A binder for this phage XkdN-like protein, from an unclassified Pelotomaculum, faced a problem of mixed chemistry. The site was mostly helical, with hydrophobic side chains lying among polar and charged ones. Covering the greasy surface also meant displacing water from some of its polar neighbours.

The target sequence was: MEDITLSTGKIVTPREKKGQHHFIERRLLATCMSEGGQNIGGIMSTVTIQTVVGVAAVNGEKMDVPEGLAGVLELMSEFTYDEWNELETKIVA

The starting design, a 94-residue minibinder, was: LLARLRRYAEAFQRRFRRAVRIAADYAKEQYGEVYTLDTSITEEKDGDLSTVTLTKTVTGPNQTATETRTYSADDGDPPDALTVTVSTVIVPNN

Folding the sequences together gives this model.
Amino acid sequence: MEDITLSTGKIVTPREKKGQHHFIERRLLATCMSEGGQNIGGIMSTVTIQTVVGVAAVNGEKMDVPEGLAGVLELMSEFTYDEWNELETKIVA
Amino acid sequence: LLARLRRYAEAFQRRFRRAVRIAADYAKEQYGEVYTLDTSITEEKDGDLSTVTLTKTVTGPNQTATETRTYSADDGDPPDALTVTVSTVIVPNN
């Protein structure tokens, strides 16, 4: 998997996901869901969670796999809104 | 230009469909709640501006979310230029 260079020059290293990463993604998703039929926001956040788990490094700095929503938000805070939207589009390739 | 933008939209569409199925299965298994997904891709060229829009609609028991991801580029832009705009609207079903 090749590094992703965002239009701002920021370089993102994709993670080679294994079974444990997919399990962590499900656990993170579960954290943002509850009973009561109000889960539309959680459902809509699935790609964001998968993107966050898929970031191994930013500009060469290693990023740990987040274990909770606070870690998700902390990683996302490294990116502007435009950078994040670009990243979500490109990291799948 | 439209073909390149459509490729981005189609890649995201496949990823999103897979991801939403996982989340929807979880909601059904844990809470007996049904969430369904509908997606569509449209293309438009307005002068030099090429636009591909991915529209995603998730319908749940109480709410419906519609999200548009718009991929655009102008003929005069650098070859790798890409603007991504995302808009999300969530409304009650009743």
């Amino acid at each position: 998997m090749e590094d992703i260079t965002l239009s701002t020059g920021k370089i993102v290293t994709p993670r080679e996901k294994k079974g444990q990463h997919h399990f962590i993604e499900r656990r993170l998703l579960a954290t943002c869901m509850s009973e009561g039929g109000q889960n539309i926001g959680g459902i809509m956040s699935t790609v964001t969670i998968q993107t966050v788990v898929g970031v191994a490094a930013v500009n060469g700095e290693k990023m740990d796999v987040p274990e909770g929503l606070a870690g998700v938000l902390e990683l996302m805070s490294e990116f502007t809104y435009d950078e994040w939207n670009e990243l979500e589009t490109k990291i799948v390739a | 230009l439209l073909a390149r933008l459509r490729r981005y939209a189609e890649a995201f569409q496949r990823r999103f469909r897979r991801a939403v199925r996982i989340a929807a299965d979880y909601a059904k298994e844990q809470y007996g709640e049904v969430y369904t997904l509908d997606t569509s891709i449209t293309e438009e060229k307005d002068g030099d501006l090429s636009t591909v829009t991915l529209t995603k609609t998730v319908t749940g028991p109480n709410q419906t979310a519609t999200e548009t991801r718009t991929y655009s580029a102008d003929d005069g832009d650098p070859p790798d230029a890409l603007t991504v705009t995302v808009s999300t609207v969530i409304v009650p079903n009743n």

The binder met the site with its first helix, several strands and their connecting loops. All the structures here were modelled, and every outcome was a prediction drawn from them rather than a measurement. Each candidate carried one or more swaps made on the best design so far, which I will call the parent.

## Candidate 1: Y26M

The Y26M variant, set against the starting design, was predicted to be a stronger binder. On the binder's helix, Tyr26 had rested against target Ala30 and Met33. Methionine kept both and also reached target Leu29, perhaps because a flexible chain fitted this hydrophobic patch better than a flat ring. Binder Glu33 and Tyr35 lost hydrogen bonds to the target backbone, but this candidate became the parent.

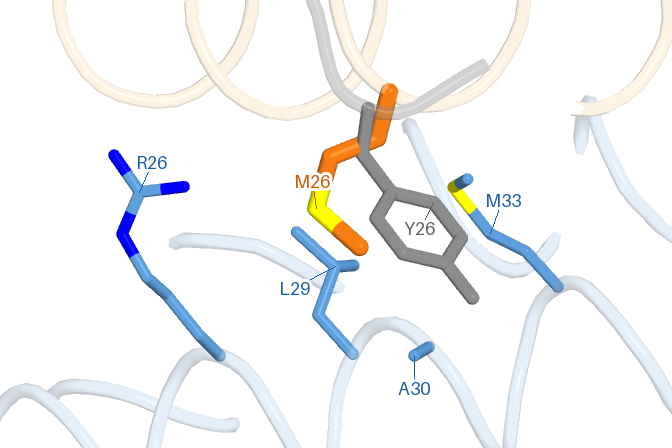
Y26M is shown with the old side chain gray, the new one orange, and target Arg26, Leu29, Ala30 and Met33 blue. Only one of the repeated predictions is pictured each time, with dashes for its possible hydrogen bonds; only those that persist from model to model count as bonds in the text.

## Candidate 2: V20W, Q63E

Bearing V20W and Q63E, the binder had about the same predicted strength. On its helix, Trp20 lay against target Ile43, as valine had. On its third strand, Glu63 kept target Ile40 and added a hydrogen bond to target Gln38. Losses elsewhere, including binder Met26's contact with target Leu29, may have offset that gain. The parent stayed.

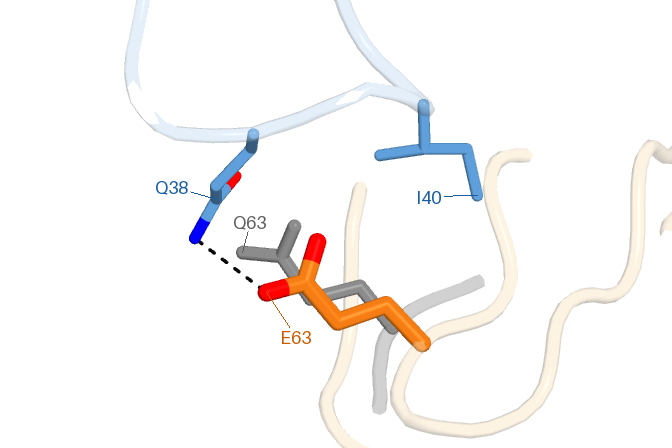
Q63E is shown beside target Gln38 and Ile40.

## Candidate 3: M26N, Q63M, L82K

The computed outcome of M26N, Q63M and L82K was a large loss of binding. No reliable complex emerged, leaving only the old contacts as clues. A short, polar asparagine plausibly suited target Leu29, Ala30 and Met33 poorly, though the strand swap beside target Ile40 or the loop lysine near target Lys90 could also have hurt. None was kept.

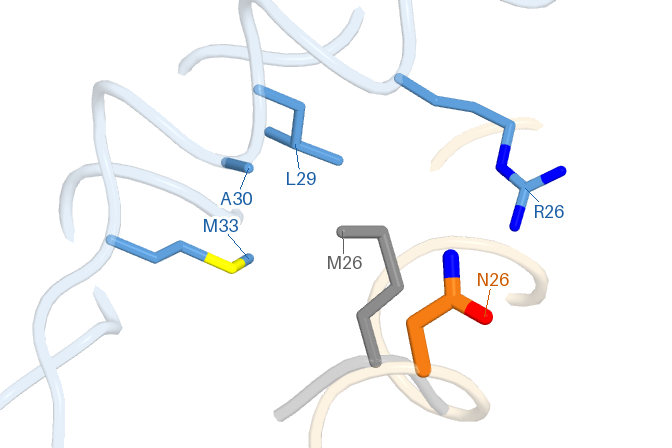
M26N is shown with target Leu29, Ala30 and Met33.

## Candidate 4: I22A, Y35D, T64A

For I22A, Y35D and T64A, the predicted consequence for complex formation was a severe loss. The model could not place this binder with confidence. Binder Ile22 and Thr64 had only grazed the target, whereas Tyr35, in a loop, had covered target Asn39, Ile40 and Ile43. Trading that ring for a small, charged group was the likeliest cause, though it was never tested alone. The parent stood.

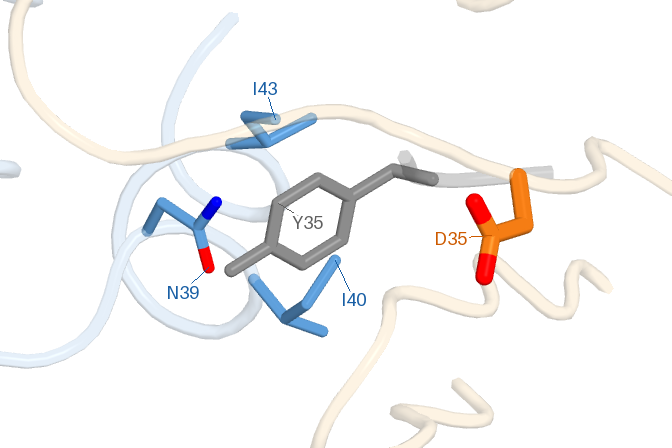
Y35D is shown with target Asn39, Ile40 and Ile43.

## Candidate 5: F12W, Y71R

F12W with Y71R was expected to weaken binding greatly, and gave no trustworthy arrangement of the chains. The binder's helical Phe12 had touched target Val47, Glu88 and Val92, and its third-strand Tyr71 had leaned on target Thr89. Tryptophan may have been too bulky, or arginine a poor substitute for a ring. Both were dropped.

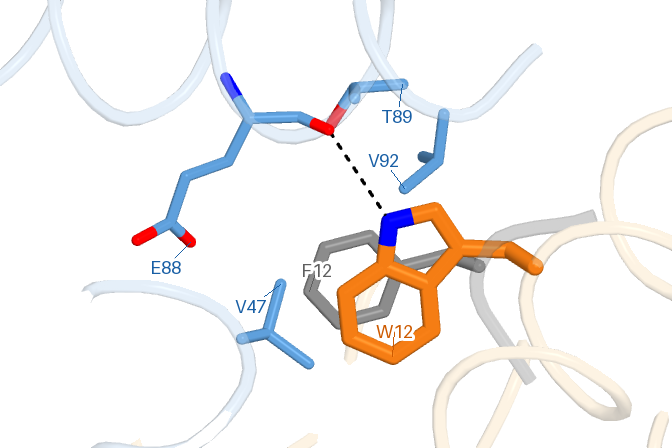
F12W is shown among target Val47, Glu88, Thr89 and Val92.

## Candidate 6: F12Y, A19G

The variant with F12Y and A19G, set against the parent, was a far stronger binder in the prediction. Locally, the helix lost contacts: Tyr12 retained only target Val47, and Gly19 merely brushed target Thr46, where alanine had packed. However, binder Tyr8 reached target Lys90, and binder Arg15 gained hydrogen bonds involving target Gln50 and Glu88. Removing a methyl group may have let the helix settle differently, although the new hydroxyl could also have mattered. Both swaps went forward.

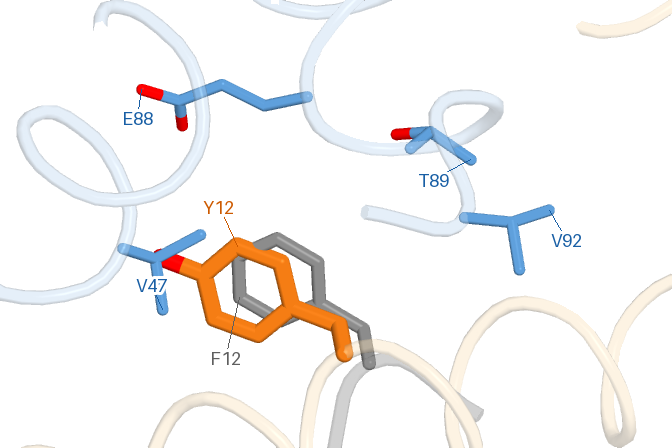
F12Y is shown among target Val47, Glu88, Thr89 and Val92.

## Candidate 7: R15V

Bearing R15V, the binder held the target with essentially unchanged predicted strength. This helix position gave up its hydrogen bonds and its contact with target Val47, and sat against target Val92 instead. Binder Tyr8 and Ala11 reached target Ala93, so new packing may have compensated. The parent kept its arginine.

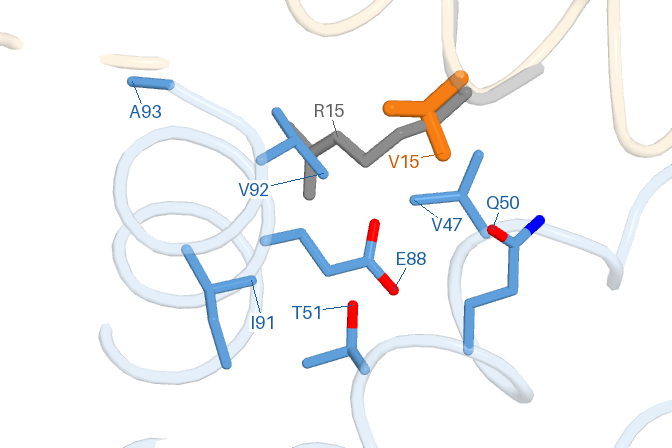
R15V is shown with target Val47, Gln50, Glu88 and Val92.

## Candidate 8: L1R, R18E, K56F

The modelled outcome of L1R, R18E and K56F was an improvement in binding. Curiously, none of the new residues, at the chain's start, on the helix and on the second strand, touched the target steadily, and binder Arg18's hydrogen bond to target Gln50 was gone. Elsewhere, binder Tyr8 and Ala11 gained target Ala93, and binder Tyr12 gained target Val92. Those same gains had accompanied R15V without benefit, so the contacts did not explain this result. This candidate became the parent.

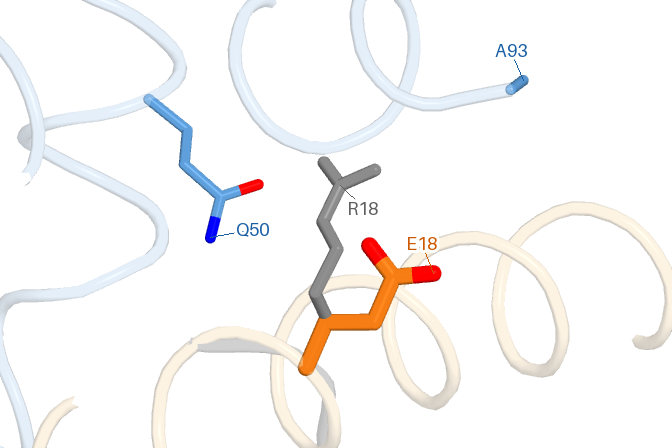
R18E is shown with target Gln50 and Ala93.

## Candidate 9: Y12H, V20I, M26F

The helix swaps Y12H, V20I and M26F had a heavy predicted cost for complex formation. Binder Ile20 still met target Ile43, but binder His12 lost target Val92 and binder Phe26 lost target Leu29. Phenylalanine thus missed the same residue as the original tyrosine, consistent with a preference for methionine, although the blame could not be apportioned. The parent remained.

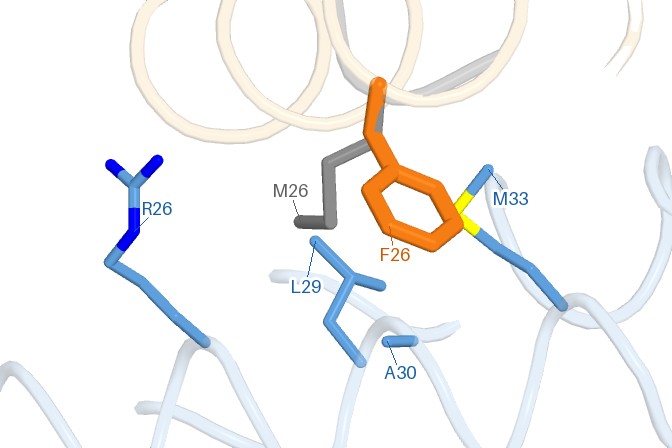
M26F is shown with target Leu29, Ala30 and Met33.

## Candidate 10: F16P, V20I, V84L

F16P, V20I and V84L were expected to weaken binding sharply, and yielded no dependable complex. Binder Phe16 had lain across target Met44, Thr46 and Val47. Proline removed that aromatic surface and, lacking a backbone amide hydrogen, probably disturbed the helix. That made it a likelier culprit than the conservative swaps beside target Ile43 and Asn85. All were discarded.

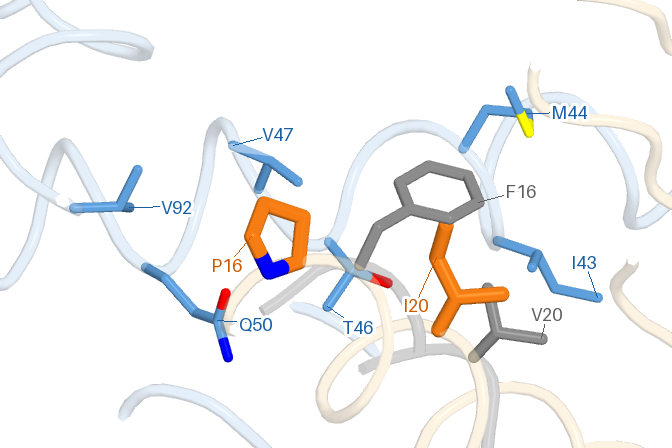
F16P and V20I are shown with target Ile43, Met44, Thr46 and Val47.

## Candidate 11: R15E, E67S, L82D

Compared with the parent, the R15E, E67S and L82D variant was a weaker predicted binder. On the binder's helix, Glu15 still touched target Val92, but its strand residue Ser67 scarcely reached target Met44, and its loop residue Asp82 let go of target Thr89 and Lys90. Since position 15 had tolerated valine, I suspected the lost packing, without ruling out the charge reversal. Nothing was carried forward.

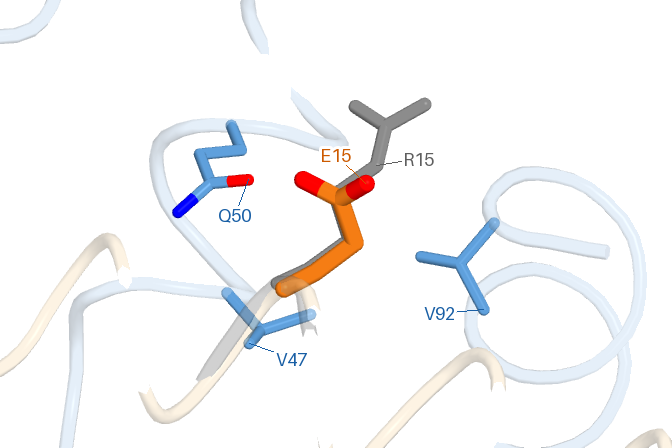
R15E is shown with target Val47, Gln50 and Val92.

## Candidate 12: Y12F, G19A

Bearing Y12F and G19A, the binder was computed to bind less strongly. These swaps restored the original helix residues, with Phe12 regaining target Glu88 and Ala19 regaining target Thr46. Meanwhile, binder Phe16 lost target Thr46, binder Ile22 lost target Arg26, and binder Arg15 lost its backbone hydrogen bond to target Gln50. This supported the idea that tyrosine and glycine, as a pair, seated the helix better, and both stayed.

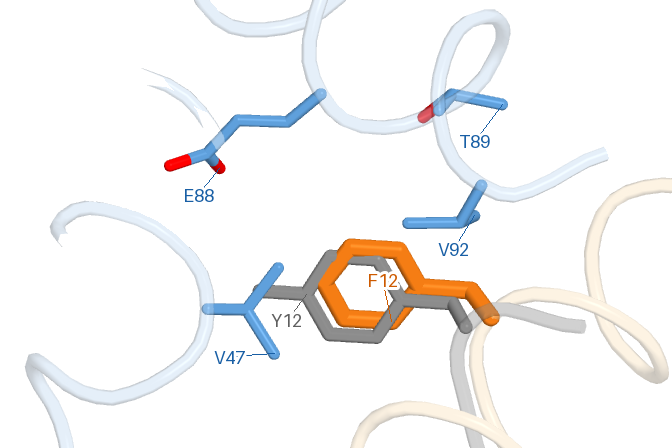
Y12F is shown among target Val47, Glu88, Thr89 and Val92.

## Candidate 13: V58W, Y71S

For engagement of the target, the predicted outcome of V58W and Y71S was a large loss. On the binder's second strand, Trp58 added target Ile43 to Ile40 and Met44, but binder Ala65 lost target Met44, possibly through crowding. On the next strand, Ser71 hardly reached target Thr89, which tyrosine had covered. Either swap could have been responsible, and neither was kept.

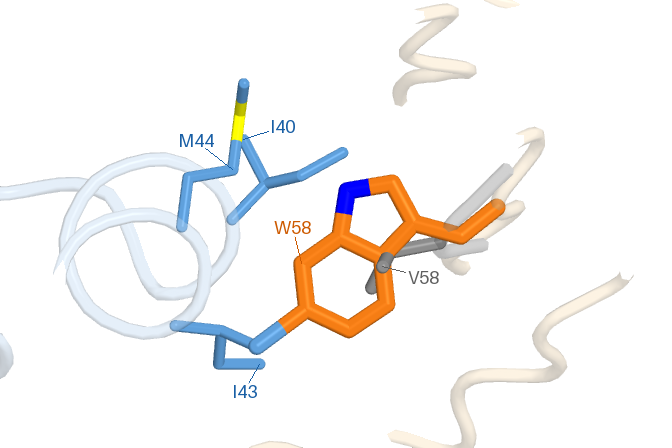
V58W is shown with target Ile40, Ile43 and Met44.

## Candidate 14: Y31R

Y31R made no appreciable difference to modelled complex formation. On the binder's helix, Tyr31 had rested on target Asn39, and arginine preserved that contact while adding a hydrogen bond. Such a bond may have earned little because it replaced bonds to water. The parent was unchanged.

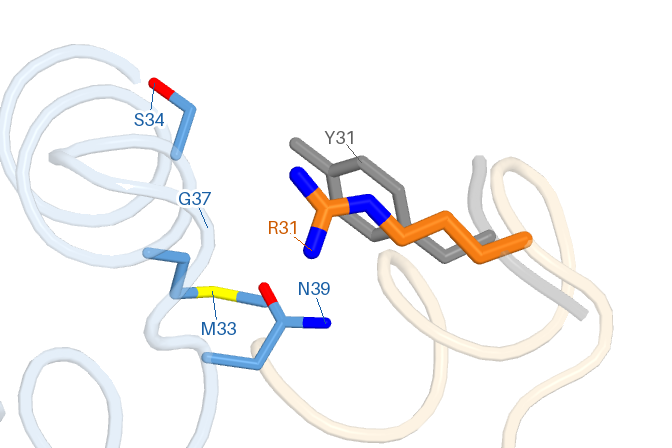
Y31R is shown with target Met33, Ser34, Gly37 and Asn39.

## Candidate 15: Y8E

Y8E was expected to weaken binding greatly. Early in the binder's helix, Tyr8 had spanned target Thr89, Lys90 and Ala93, and glutamate retained only Thr89. Binder Ala11 and Tyr12 also lost their hold on the target's C-terminal end. New hydrogen bonds elsewhere did not compensate, suggesting that the broad ring supported this whole patch. The tyrosine stayed.

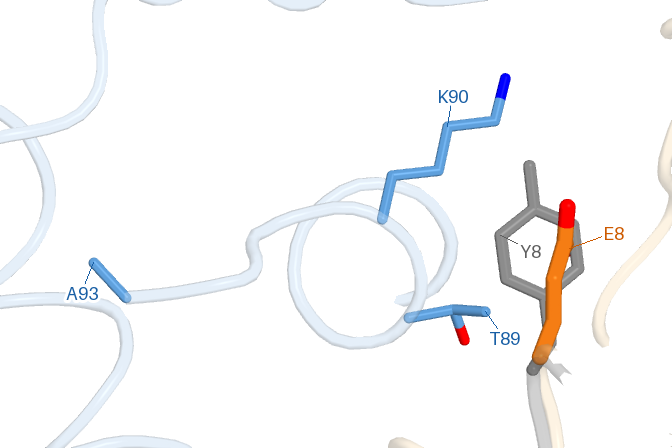
Y8E is shown beside target Thr89, Lys90 and Ala93.

## Candidate 16: Y8D

The Y8D variant, set against the same parent, was predicted to be a weaker binder. Aspartate likewise kept only target Thr89, and the same neighbouring contacts vanished. Apparently neither acid could replace the ring's packing, even with target Lys90 nearby. The contacts did not clearly explain why aspartate cost less than glutamate. This swap was also dropped.

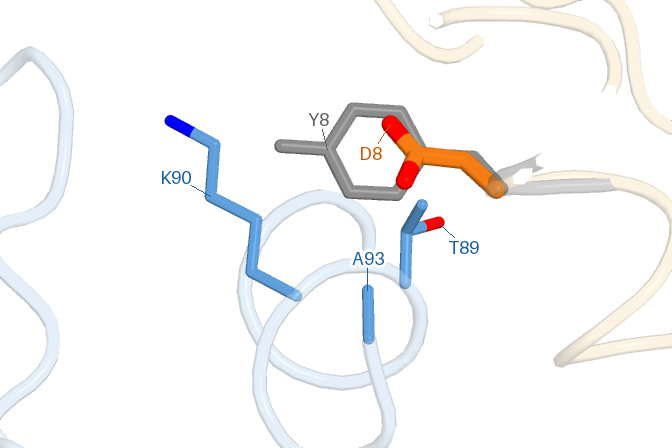
Y8D is shown beside target Thr89, Lys90 and Ala93.

## Candidate 17: V84I

With V84I, the binder's computed affinity was about the same. On its fourth strand, isoleucine kept target Asn85 and Thr89 and added Glu86. However, binder Leu82 lost target Thr89, and binder Val86 lost target Tyr81 and Asn85. The extra carbon seemed only to redistribute contacts, and the parent kept valine.

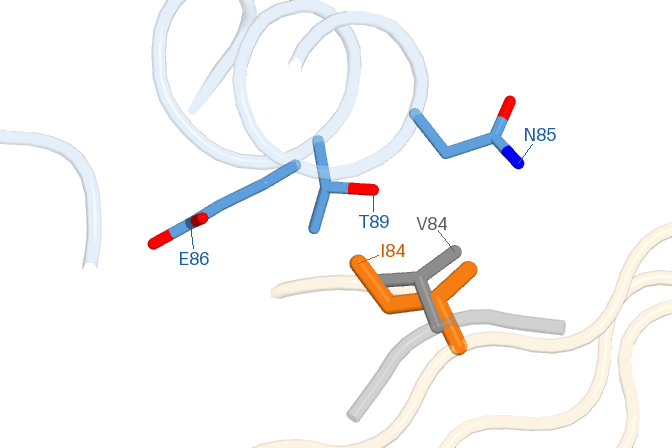
V84I is shown with target Asn85, Glu86 and Thr89.

## Candidate 18: R69I

The predicted outcome of R69I for binding was essentially no change. From the binder's third strand, Arg69 had formed a salt bridge with target Glu88 and a hydrogen bond with target Thr89, while isoleucine made no lasting contact. Binder Tyr12 picked up a hydrogen bond to that glutamate, so the bridge may have been either replaceable or worth little. The parent stayed.

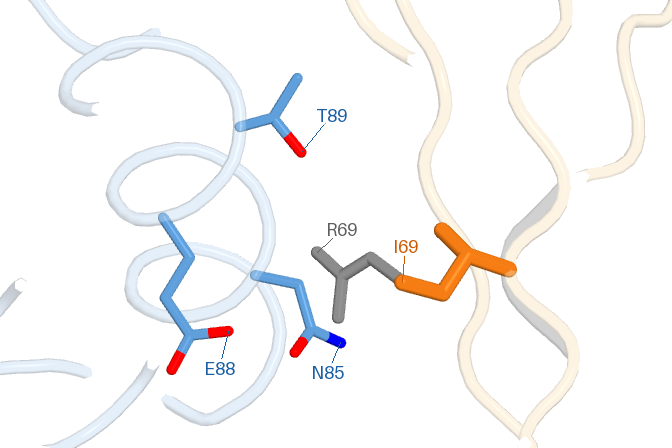
R69I is shown with target Asn85, Glu88 and Thr89.

## What the target asked of a binder

The best design overall was candidate 8: RLARLRRYAEAYQRRFREGVRIAADMAKEQYGEVYTLDTSITEEKDGDLSTVTLTFTVTGPNQTATETRTYSADDGDPPDALTVTVSTVIVPNN

It carried L1R, F12Y, R18E, A19G, Y26M and K56F. Its interface was modelled with confidence, and it was predicted to bind far better than the start.

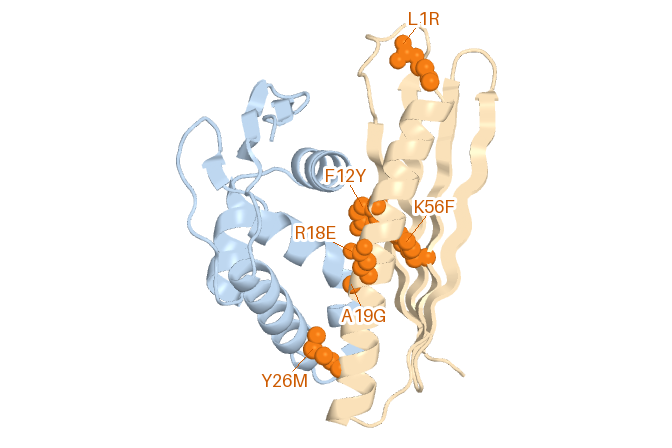
The whole final complex is shown with the target pale blue, the binder pale orange, and side chains that differ from the start as orange spheres.

The predictions favored a closely fitted binder helix. The clearest evidence, from single swaps, supported a flexible methionine at binder position 26, against target Leu29, Ala30 and Met33, and a tyrosine rather than an acid at position 8, against target Thr89, Lys90 and Ala93. Binder Tyr12 and Gly19 were favored as a pair, and Arg1, Glu18 and Phe56 as a group whose benefit remained unexplained.

More tentatively, because these swaps came in combination, the predictions favored keeping the binder's other packing residues: aromatic Phe16 and Tyr35 and compact Val58 over the target's hydrophobic stretch from Ile40 to Val47, and Tyr71 and Leu82 against target Thr89. Binder positions 15, 31, 69 and 84 each tolerated a substitute, and an added hydrogen bond or a lost salt bridge was a poor guide to the outcome. The changes to avoid, on this computed evidence, were proline within the helix, tryptophan at binder positions 12 or 58, and small polar or charged side chains in place of the rings and hydrophobic chains that covered the target.